The target surface covered by this binder is a patch of helices and neighbouring loops that mixes charged, aromatic and aliphatic side chains. It belongs to a PTS EIIA type-4 domain-containing protein from Gemmatimonadota, and a 75-residue minibinder meets it with two helices. Every structure and outcome here is computed, and none is measured.

Target sequence: MTHLKGVVVAHAGLAAAMIAAAEQIAGSDSGLVAVSNVDCDRGTLEEKITVAVGDASAIVFIDMPSGSCLVAAMRRLGERQGVRVVTGVNLAMLVEFIFHRDGEPDEVAEHIAAVGARAVAAR

Starting binder: SLSKKLKRELIREAREDFGHRKKFSFKLLRKAQRQLANSSSKVNRAELKAKIARSKSNYRRMAALHRAYIKLVRQ

In silico complex, binder last:
């Protein structure tokens, strides 16, 4: 049985704001939780991420493709079975997570990364 | 107002994006249906039935978003 948790790790209030927007579009029983890096040293951020994931199968979304949020997630969860990390999170990714959180972590993460990449275009 | 060319471009792009997302949704739904067909556990069957129901509901919501977008573009 798989019912993924989504943990959004981001600067300032970004994670909470993105989750609110995704829930407006796709529904409020989203499985998404926010983690902010505000007032965190490295160990504090690592612990917040670990607690947010708990024992769940999860996708951990990171705002930037590099930086302290990614490093903290990778140190604690980089080799954790049933957890995948997806960087460069955007709103389209979170909406897609809500629709597909009953899938397996690896295939859902790959699909969501592709959705997110397609969402980015210059006009 | 959107030009005729821009309407066609936006509609085509939406069909491609929602098409990929719908295809993935069907993949997951078919996988869950096969698992249900092969399961005799009462707990697993109940969980799989709930999973299938949520997948169908989420598909319908995604389709509604697509239809609403096309309507907006055509205005």
């Amino acid at each position: 049985m798989t019912h993924l948790k989504g943990v959004v790790v981001a600067h300032a209030g970004l994670a909470a704001a993105m989750i609110a927007a995704a829930e407006q579009i796709a529904g409020s029983d989203s499985g998404l939780v926010a983690v902010s890096n505000v007032d965190c040293d490295r160990g504090t951020l690592e612990e917040k991420i670990t607690v947010a994931v708990g024992d769940a199968s999860a996708i951990v979304f990171i705002d930037m493709p590099s930086g302290s949020c990614l490093v903290a997630a990778m140190r604690r969860l980089g080799e954790r079975q049933g957890v995948r990390v997806v960087t460069g999170v955007n709103l389209a990714m979170l909406v897609e997570f809500i629709f597909h959180r009953d899938g397996e972590p690896d295939e859902v993460a790959e699909h969501i990364a592709a959705v997110g990449a397609r969402a980015v275009a210059a006009r | 107002s959107l030009s005729k060319k821009l309407k066609r471009e936006l509609i085509r792009e939406a069909r491609e994006d929602f098409g990929h997302r719908k295809k993935f949704s069907f993949k997951l739904l078919r996988k869950a249906q096969r698992q249900l067909a092969n399961s005799s556990s009462k707990v697993n069957r109940a969980e799989l039935k709930a999973k299938i129901a949520r997948s169908k509901s989420n598909y319908r919501r995604m389709a509604a978003l697509h239809r609403a977008y096309i309507k907006l573009v055509r205005q």

## Trial 1: D17W

Q: D17W replaces Asp17 in the binder's first helix, which forms a salt bridge with target Arg118. How does this affect recognition of the target?

A: Predicted recognition suffers, and the starting design stays. The variant cannot be placed reliably, but trading a complementary charge for a bulky neutral ring is a plausible cause.

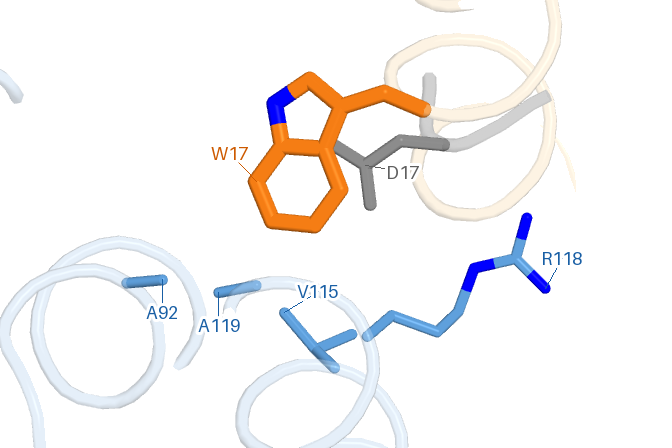
D17W, with the old side chain in gray, the new one in orange, and target Ala92, Val115, Arg118 and Ala119 in blue. Only one of the repeated predictions is pictured each time, with dashes for its possible hydrogen bonds; a bond that most other predictions lack is treated as absent in the text.

## Trial 2: H20F/F24E

Q: In the first helix, His20 rests against target Arg118, while Phe24 sits among target His100, Glu107, Val108 and His111. Does H20F/F24E bind worse than the starting design?

A: Yes, it is predicted to be far worse, with no dependable binding geometry. Glu24 would remove aromatic packing and bring negative charge near target Glu107, although the two mutations' effects cannot be separated.

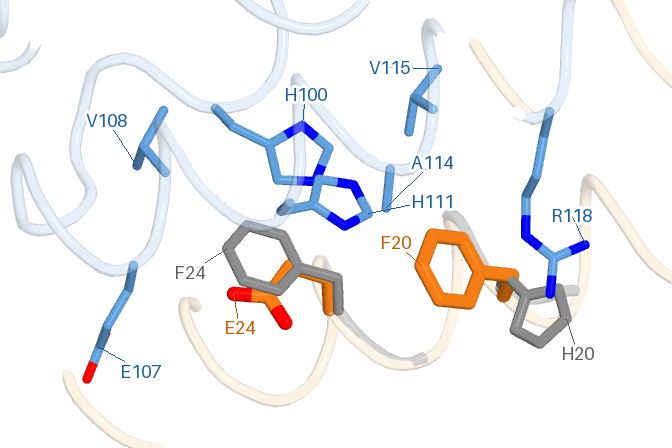
H20F/F24E with target residues including His100, Glu107, His111 and Arg118.

## Trial 3: K31L/R61Y

Q: Binder Lys31 pairs with target Glu107, and Arg61, in the second helix, hydrogen-bonds to the backbone of target Ala26. Does K31L/R61Y strengthen binding?

A: No, predicted binding weakens greatly, and the new contacts are uncertain. Losing polar links on both helices may be responsible, but neither mutation can be blamed individually.

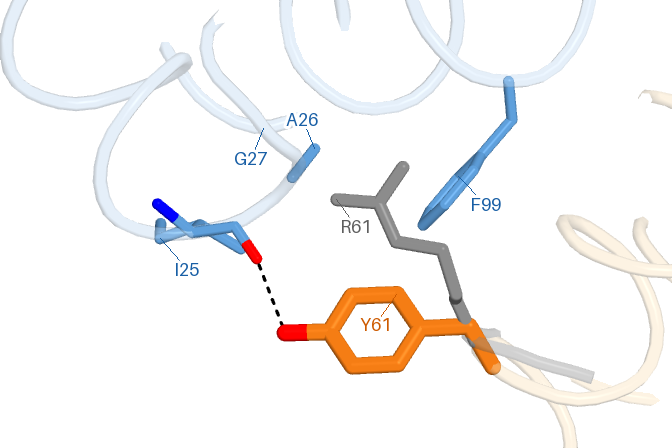
R61Y beside target Ile25, Ala26, Gly27 and Phe99.

## Trial 4: N58F

Q: Asn58, in the second helix, lies against target Phe99 and hydrogen-bonds to its backbone. Is binding gained or reduced with N58F?

A: Reduced, according to the prediction. No trustworthy arrangement emerges, but a phenyl ring cannot supply the amide's hydrogen bond and may be too large here.

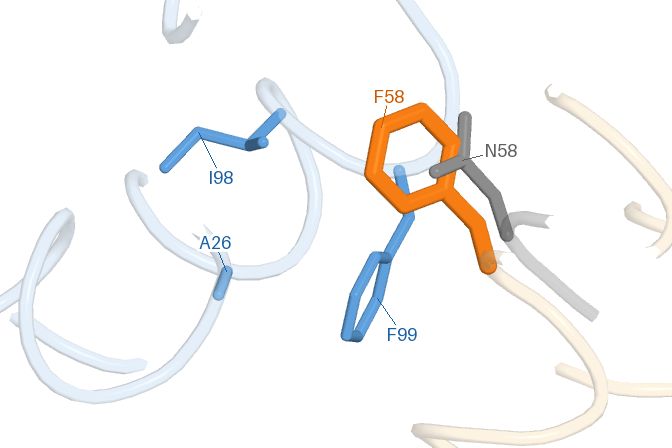
N58F near target Ala26, Ile98 and Phe99.

## Trial 5: R21Q/K27L

Q: Two first-helix residues form salt bridges, Arg21 with target Glu96 and Lys27 with target Glu107. What does R21Q/K27L do to recognition?

A: Modelled recognition suffers, so the starting design remains the best design so far. The variant's placement is unclear; removing two positive charges that face acidic side chains probably costs attraction.

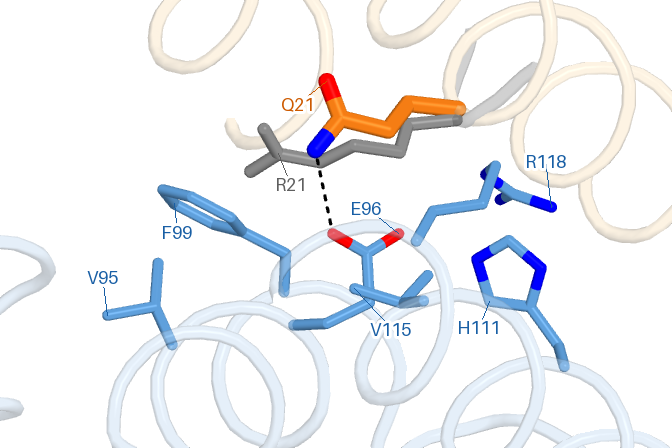
R21Q with target residues including Glu96, Phe99 and His111.

## Trial 6: F24W

Q: F24W enlarges the binder ring that nestles among target His100, Glu107, Val108 and His111. Is this variant worse at binding?

A: Yes, it is predicted to be worse. Its contacts cannot be read with confidence, but the result suggests that aromatic character is not enough and the ring's size or shape matters too.

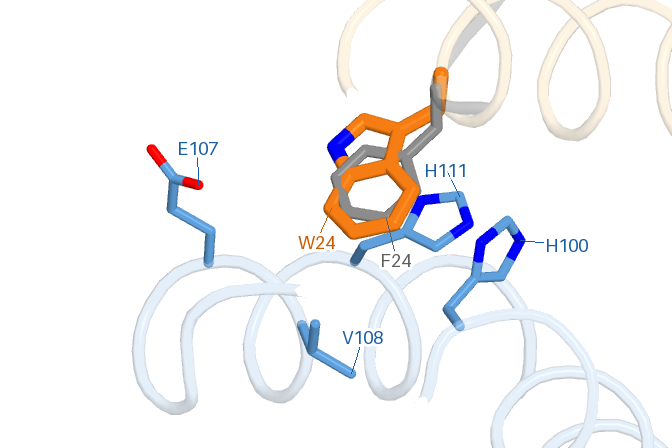
F24W among target His100, Glu107, Val108 and His111.

## Trial 7: K31R/K51A

Q: Binder Lys31 forms a salt bridge with target Glu107, while Lys51, in the second helix, touches target Asp102 and hydrogen-bonds to its backbone. Does K31R/K51A bring stronger binding?

A: Yes, much stronger binding is predicted, and both mutations are carried forward. Arg31 keeps the salt bridge, and Ala51 fits against target Met1 and Asp102. Elsewhere, binder Ser25 gains a hydrogen bond to target His100, and binder Arg61 meets target Phe99. A smaller residue at 51 may let the helices settle closer, but the credit belongs to the pair.

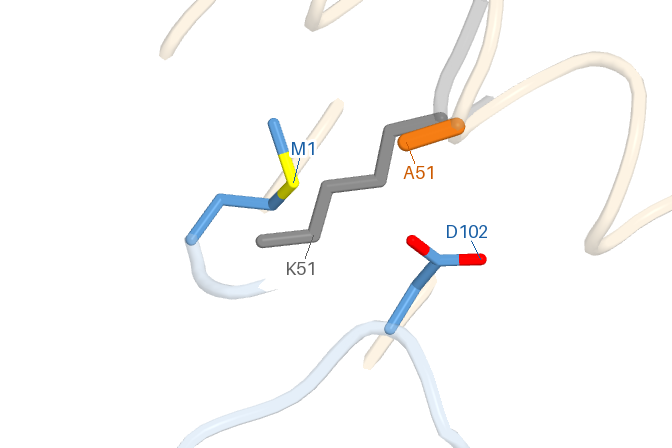
K51A beside target Met1 and Asp102.

## Trial 8: S55M

Q: Ser55, in the second helix, has no consistent contact with the target. Is binding gained or reduced by adding S55M?

A: Gained, in the prediction, making K31R/K51A/S55M the best design so far. Met55 reaches target Met1 and Asp102, although binder Arg61 loses its packing against target Ala26. The longer, flexible side chain probably covers surface that serine leaves open.

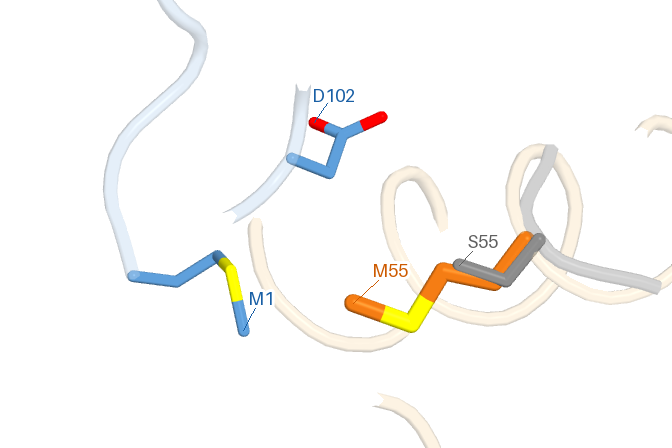
S55M beside target Met1 and Asp102.

## Trial 9: A51G

Q: A51G removes the binder methyl group that lies against target Met1 and Asp102. How does recognition respond?

A: Predicted recognition looks essentially the same, and Ala51 stays. Gly51 only grazes those two residues, which suggests that the methyl group's contacts contribute little.

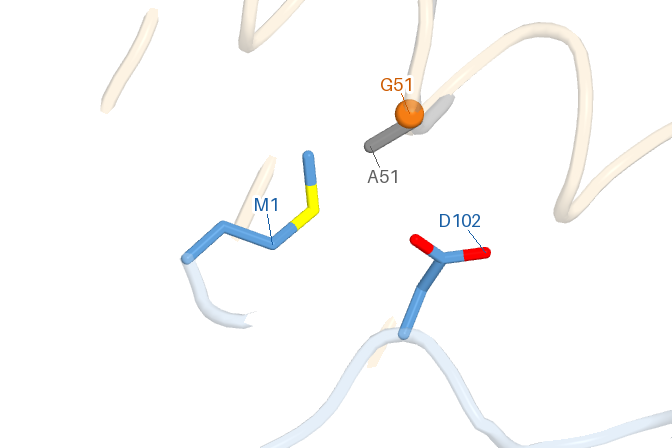
A51G next to target Met1 and Asp102.

## Trial 10: A51H

Q: A51H puts a ring where binder Ala51 meets target Met1 and Asp102. Is binding gained or reduced?

A: Computed binding is reduced. His51 touches target Met1, Thr2, His3 and Asp102, hydrogen-bonding to the last, and binder Arg54 adds packing against that aspartate. However, binder Leu28 loses target His100. Bulk here may shift the binder, so extra local contacts need not improve the whole fit.

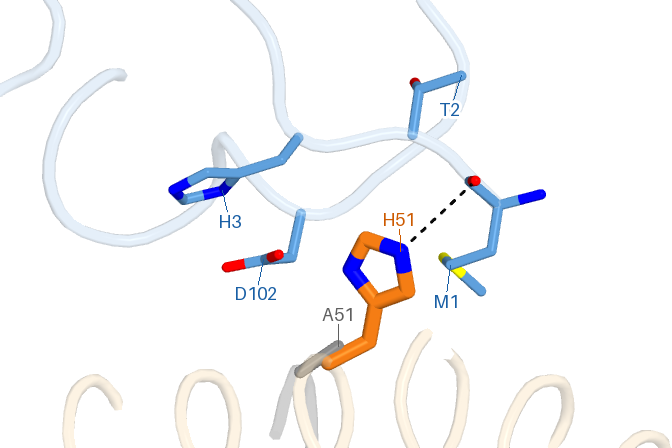
A51H with target Met1, Thr2, His3 and Asp102.

## Trial 11: F24H

Q: Binder Phe24 contacts target His100, Glu107, Val108 and His111. Does F24H give stronger binding than the best design so far?

A: No, predicted binding weakens sharply. His24 retains only the two histidines. Binder Arg54 gains a hydrogen bond to target His3, but binder Leu28 and Ala51 lose target His100 and Met1, respectively. The smaller, more polar ring probably fills the site poorly.

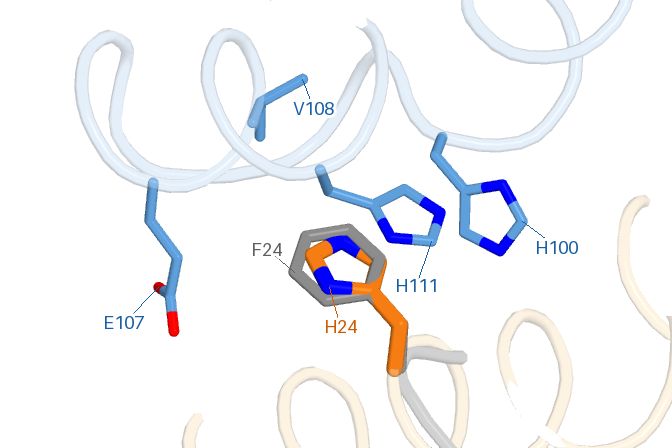
F24H among target His100, Glu107, Val108 and His111.

## Trial 12: R54V/N58Q

Q: In the second helix, Arg54 leans on target His3 and forms a salt bridge with target Asp102, while Asn58 hydrogen-bonds to the backbone of target Phe99. Is binding gained or reduced with R54V/N58Q?

A: Greatly reduced, as modelled. Val54 scarcely reaches Asp102, and Gln58 touches Phe99 without the hydrogen bond. Binder Ala51 loses target Asp102, while binder Leu28 picks up target Gly103. The two missing polar links likely explain the drop, in unknown shares.

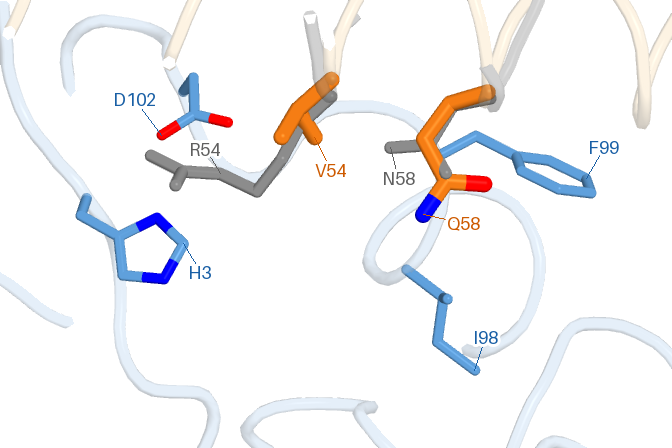
R54V/N58Q with target His3, Ile98, Phe99 and Asp102.

## Trial 13: L10F/R31Q

Q: In the first helix, Leu10 only brushes target Arg123, and Arg31 pairs with target Glu107. What is the effect of L10F/R31Q on recognition?

A: Predicted recognition is about the same, and neither mutation is kept. Phe10 rests on Arg123, Gln31 hydrogen-bonds to Glu107, and binder Gln35 gains packing and a backbone hydrogen bond with target Met1. These additions may offset the lost salt bridge.

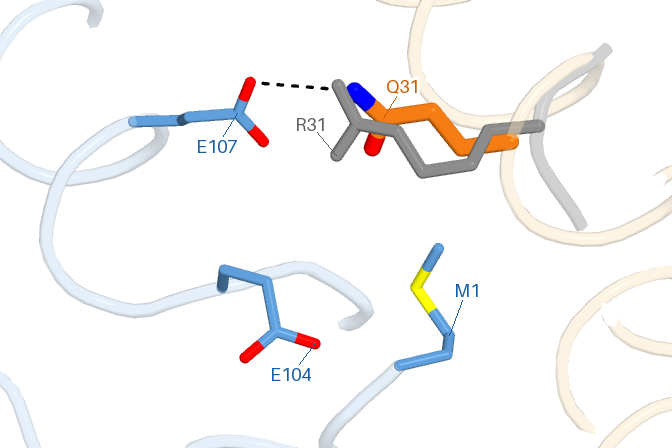
R31Q near target Met1, Glu104 and Glu107.

## Trial 14: R61M

Q: Binder Arg61 hydrogen-bonds to the backbone of target Ala26 and lies against target Phe99. Is the R61M variant worse at binding?

A: No, it is predicted to be equivalent, and Arg61 stays. Met61 keeps the Phe99 contact without the hydrogen bond, suggesting that nonpolar packing can suffice here.

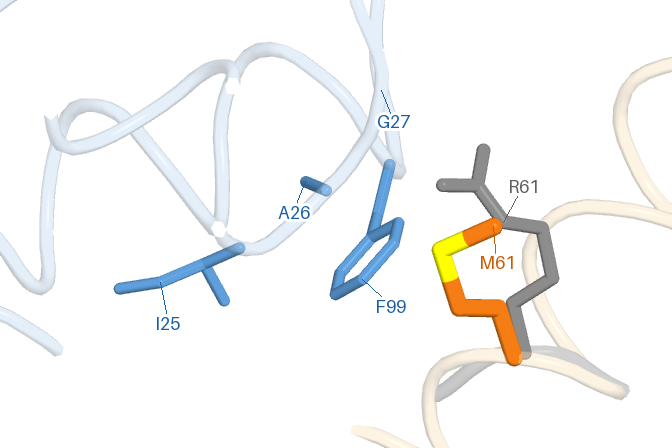
R61M beside target Ile25, Ala26, Gly27 and Phe99.

## Trial 15: R21Y/L48F

Q: Binder Arg21 forms a salt bridge with target Glu96, and Leu48, in the second helix, touches target Met1. Does R21Y/L48F strengthen binding?

A: No, computed binding is far weaker. Tyr21 contacts target Glu96, Phe99 and His100 without a salt bridge, and Phe48 still meets Met1. Binder Ser25 and Leu28 lose target His100, the leucine gaining target Gly103, and binder Met55 loses target Met1. Lost charge pairing, added bulk or both may be at fault.

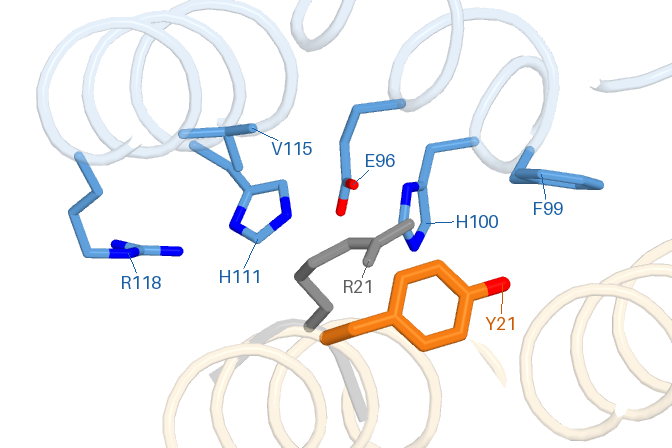
R21Y with target residues including Glu96, Phe99 and His100.

## Trial 16: R54H

Q: R54H replaces the binder arginine that touches target His3 and pairs with target Asp102. Is binding gained or reduced?

A: Predicted binding is greatly reduced. His54 makes only marginal contact with Asp102. Binder Ala51 and Met55 lose target Asp102 and Met1, respectively, while binder Leu28 gains target Gly103. This single mutation suggests that arginine's reach and charge help secure the region.

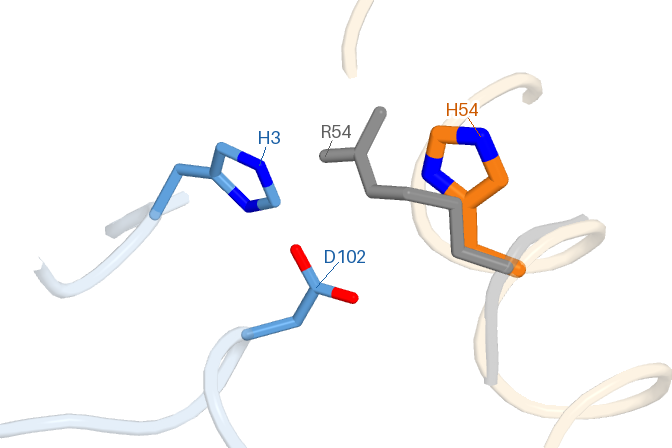
R54H beside target His3 and Asp102.

## Trial 17: L10Y

Q: Binder Leu10 makes only glancing contact with target Arg123. How does L10Y affect recognition?

A: Modelled recognition is essentially unchanged, so Leu10 stays. Tyr10 lies against Arg123, as phenylalanine does, but this contact seems to add little.

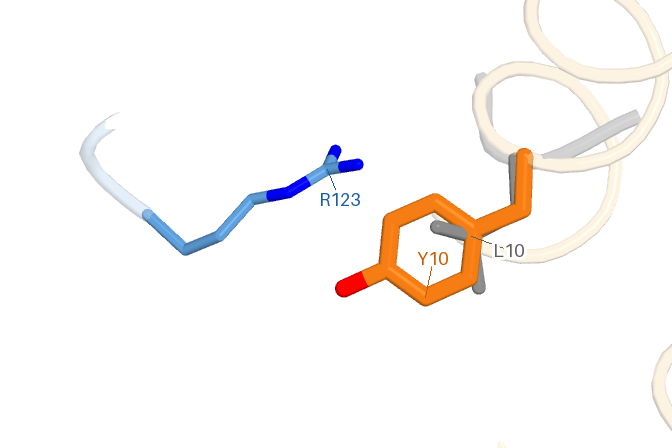
L10Y beside target Arg123.

## Trial 18: F24R

Q: F24R puts a positive charge where binder Phe24 meets target His100, Glu107, Val108 and His111. Does it bind worse than the best design so far?

A: Yes, far worse in the prediction, with no reliable placement. Although Glu107 offers an opposite charge, the site appears to prefer a compact nonpolar ring.

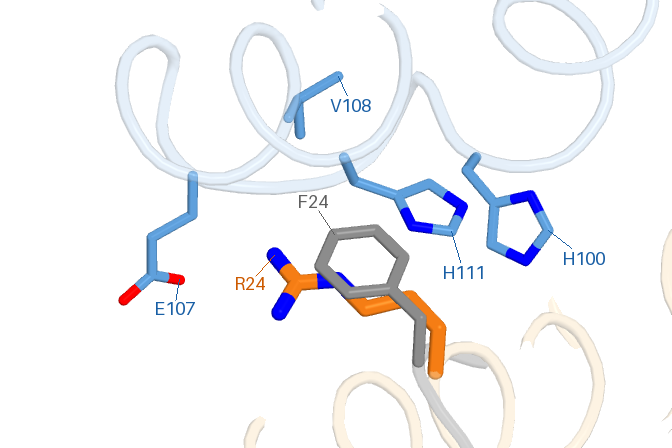
F24R among target His100, Glu107, Val108 and His111.

## Trial 19: L10K/R21Q

Q: Binder Leu10 skims target Arg123, and binder Arg21 forms a salt bridge with target Glu96. Does L10K/R21Q bring stronger binding?

A: No, predicted binding weakens. Lys10 puts a like charge near Arg123, Gln21 touches and hydrogen-bonds to Glu96, and binder Leu28 gains target Gly103. Repulsion, the lost salt bridge or both could account for the decline.

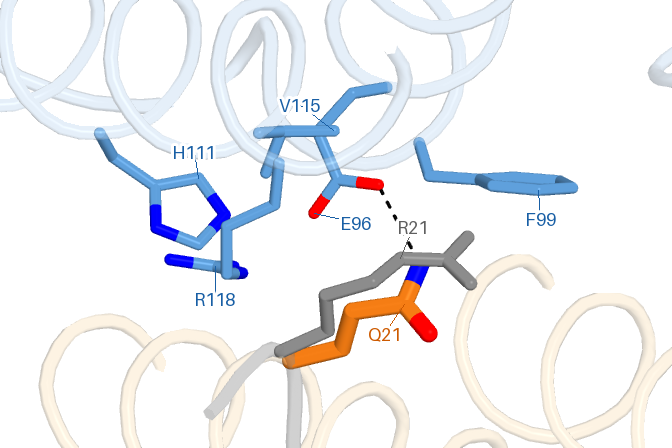
R21Q with target residues including Glu96, Phe99 and Arg118.

## The final design

The best design overall is K31R/K51A/S55M, from trial 8. It is predicted to bind far better than the starting design, and its interface is modelled with confidence.

Final binder: SLSKKLKRELIREAREDFGHRKKFSFKLLRRAQRQLANSSSKVNRAELKAAIARMKSNYRRMAALHRAYIKLVRQ

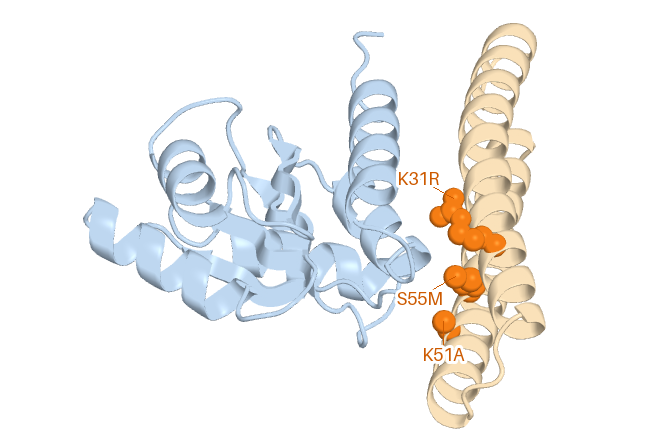
The final complex, with the target in pale blue, the binder in pale orange and the side chains changed by K31R/K51A/S55M as orange spheres.

## What this target wants

On the binder's first helix, the predictions favor phenylalanine at 24, against target His100, Glu107, Val108 and His111; tryptophan, histidine and arginine each do worse. Around it they favor complementary charges: Asp17 facing target Arg118 and, on evidence from paired mutations only, Arg21 facing target Glu96 and Lys27 and Arg31 facing target Glu107.

On the second helix, they favor Arg54 reaching target Asp102, a small residue at 51, and methionine at 55 covering target Met1 and Asp102. Binder Asn58 appears well sized to hydrogen-bond to the backbone of target Phe99, a residue also contacted by binder Arg61, Met62 and Leu65.

Binder positions 10 and 61 tolerate some change without predicted benefit. The changes to avoid are bulky rings at 17, 51 or 58, replacement of Phe24 or Arg54, and probably removal of the charge at 21.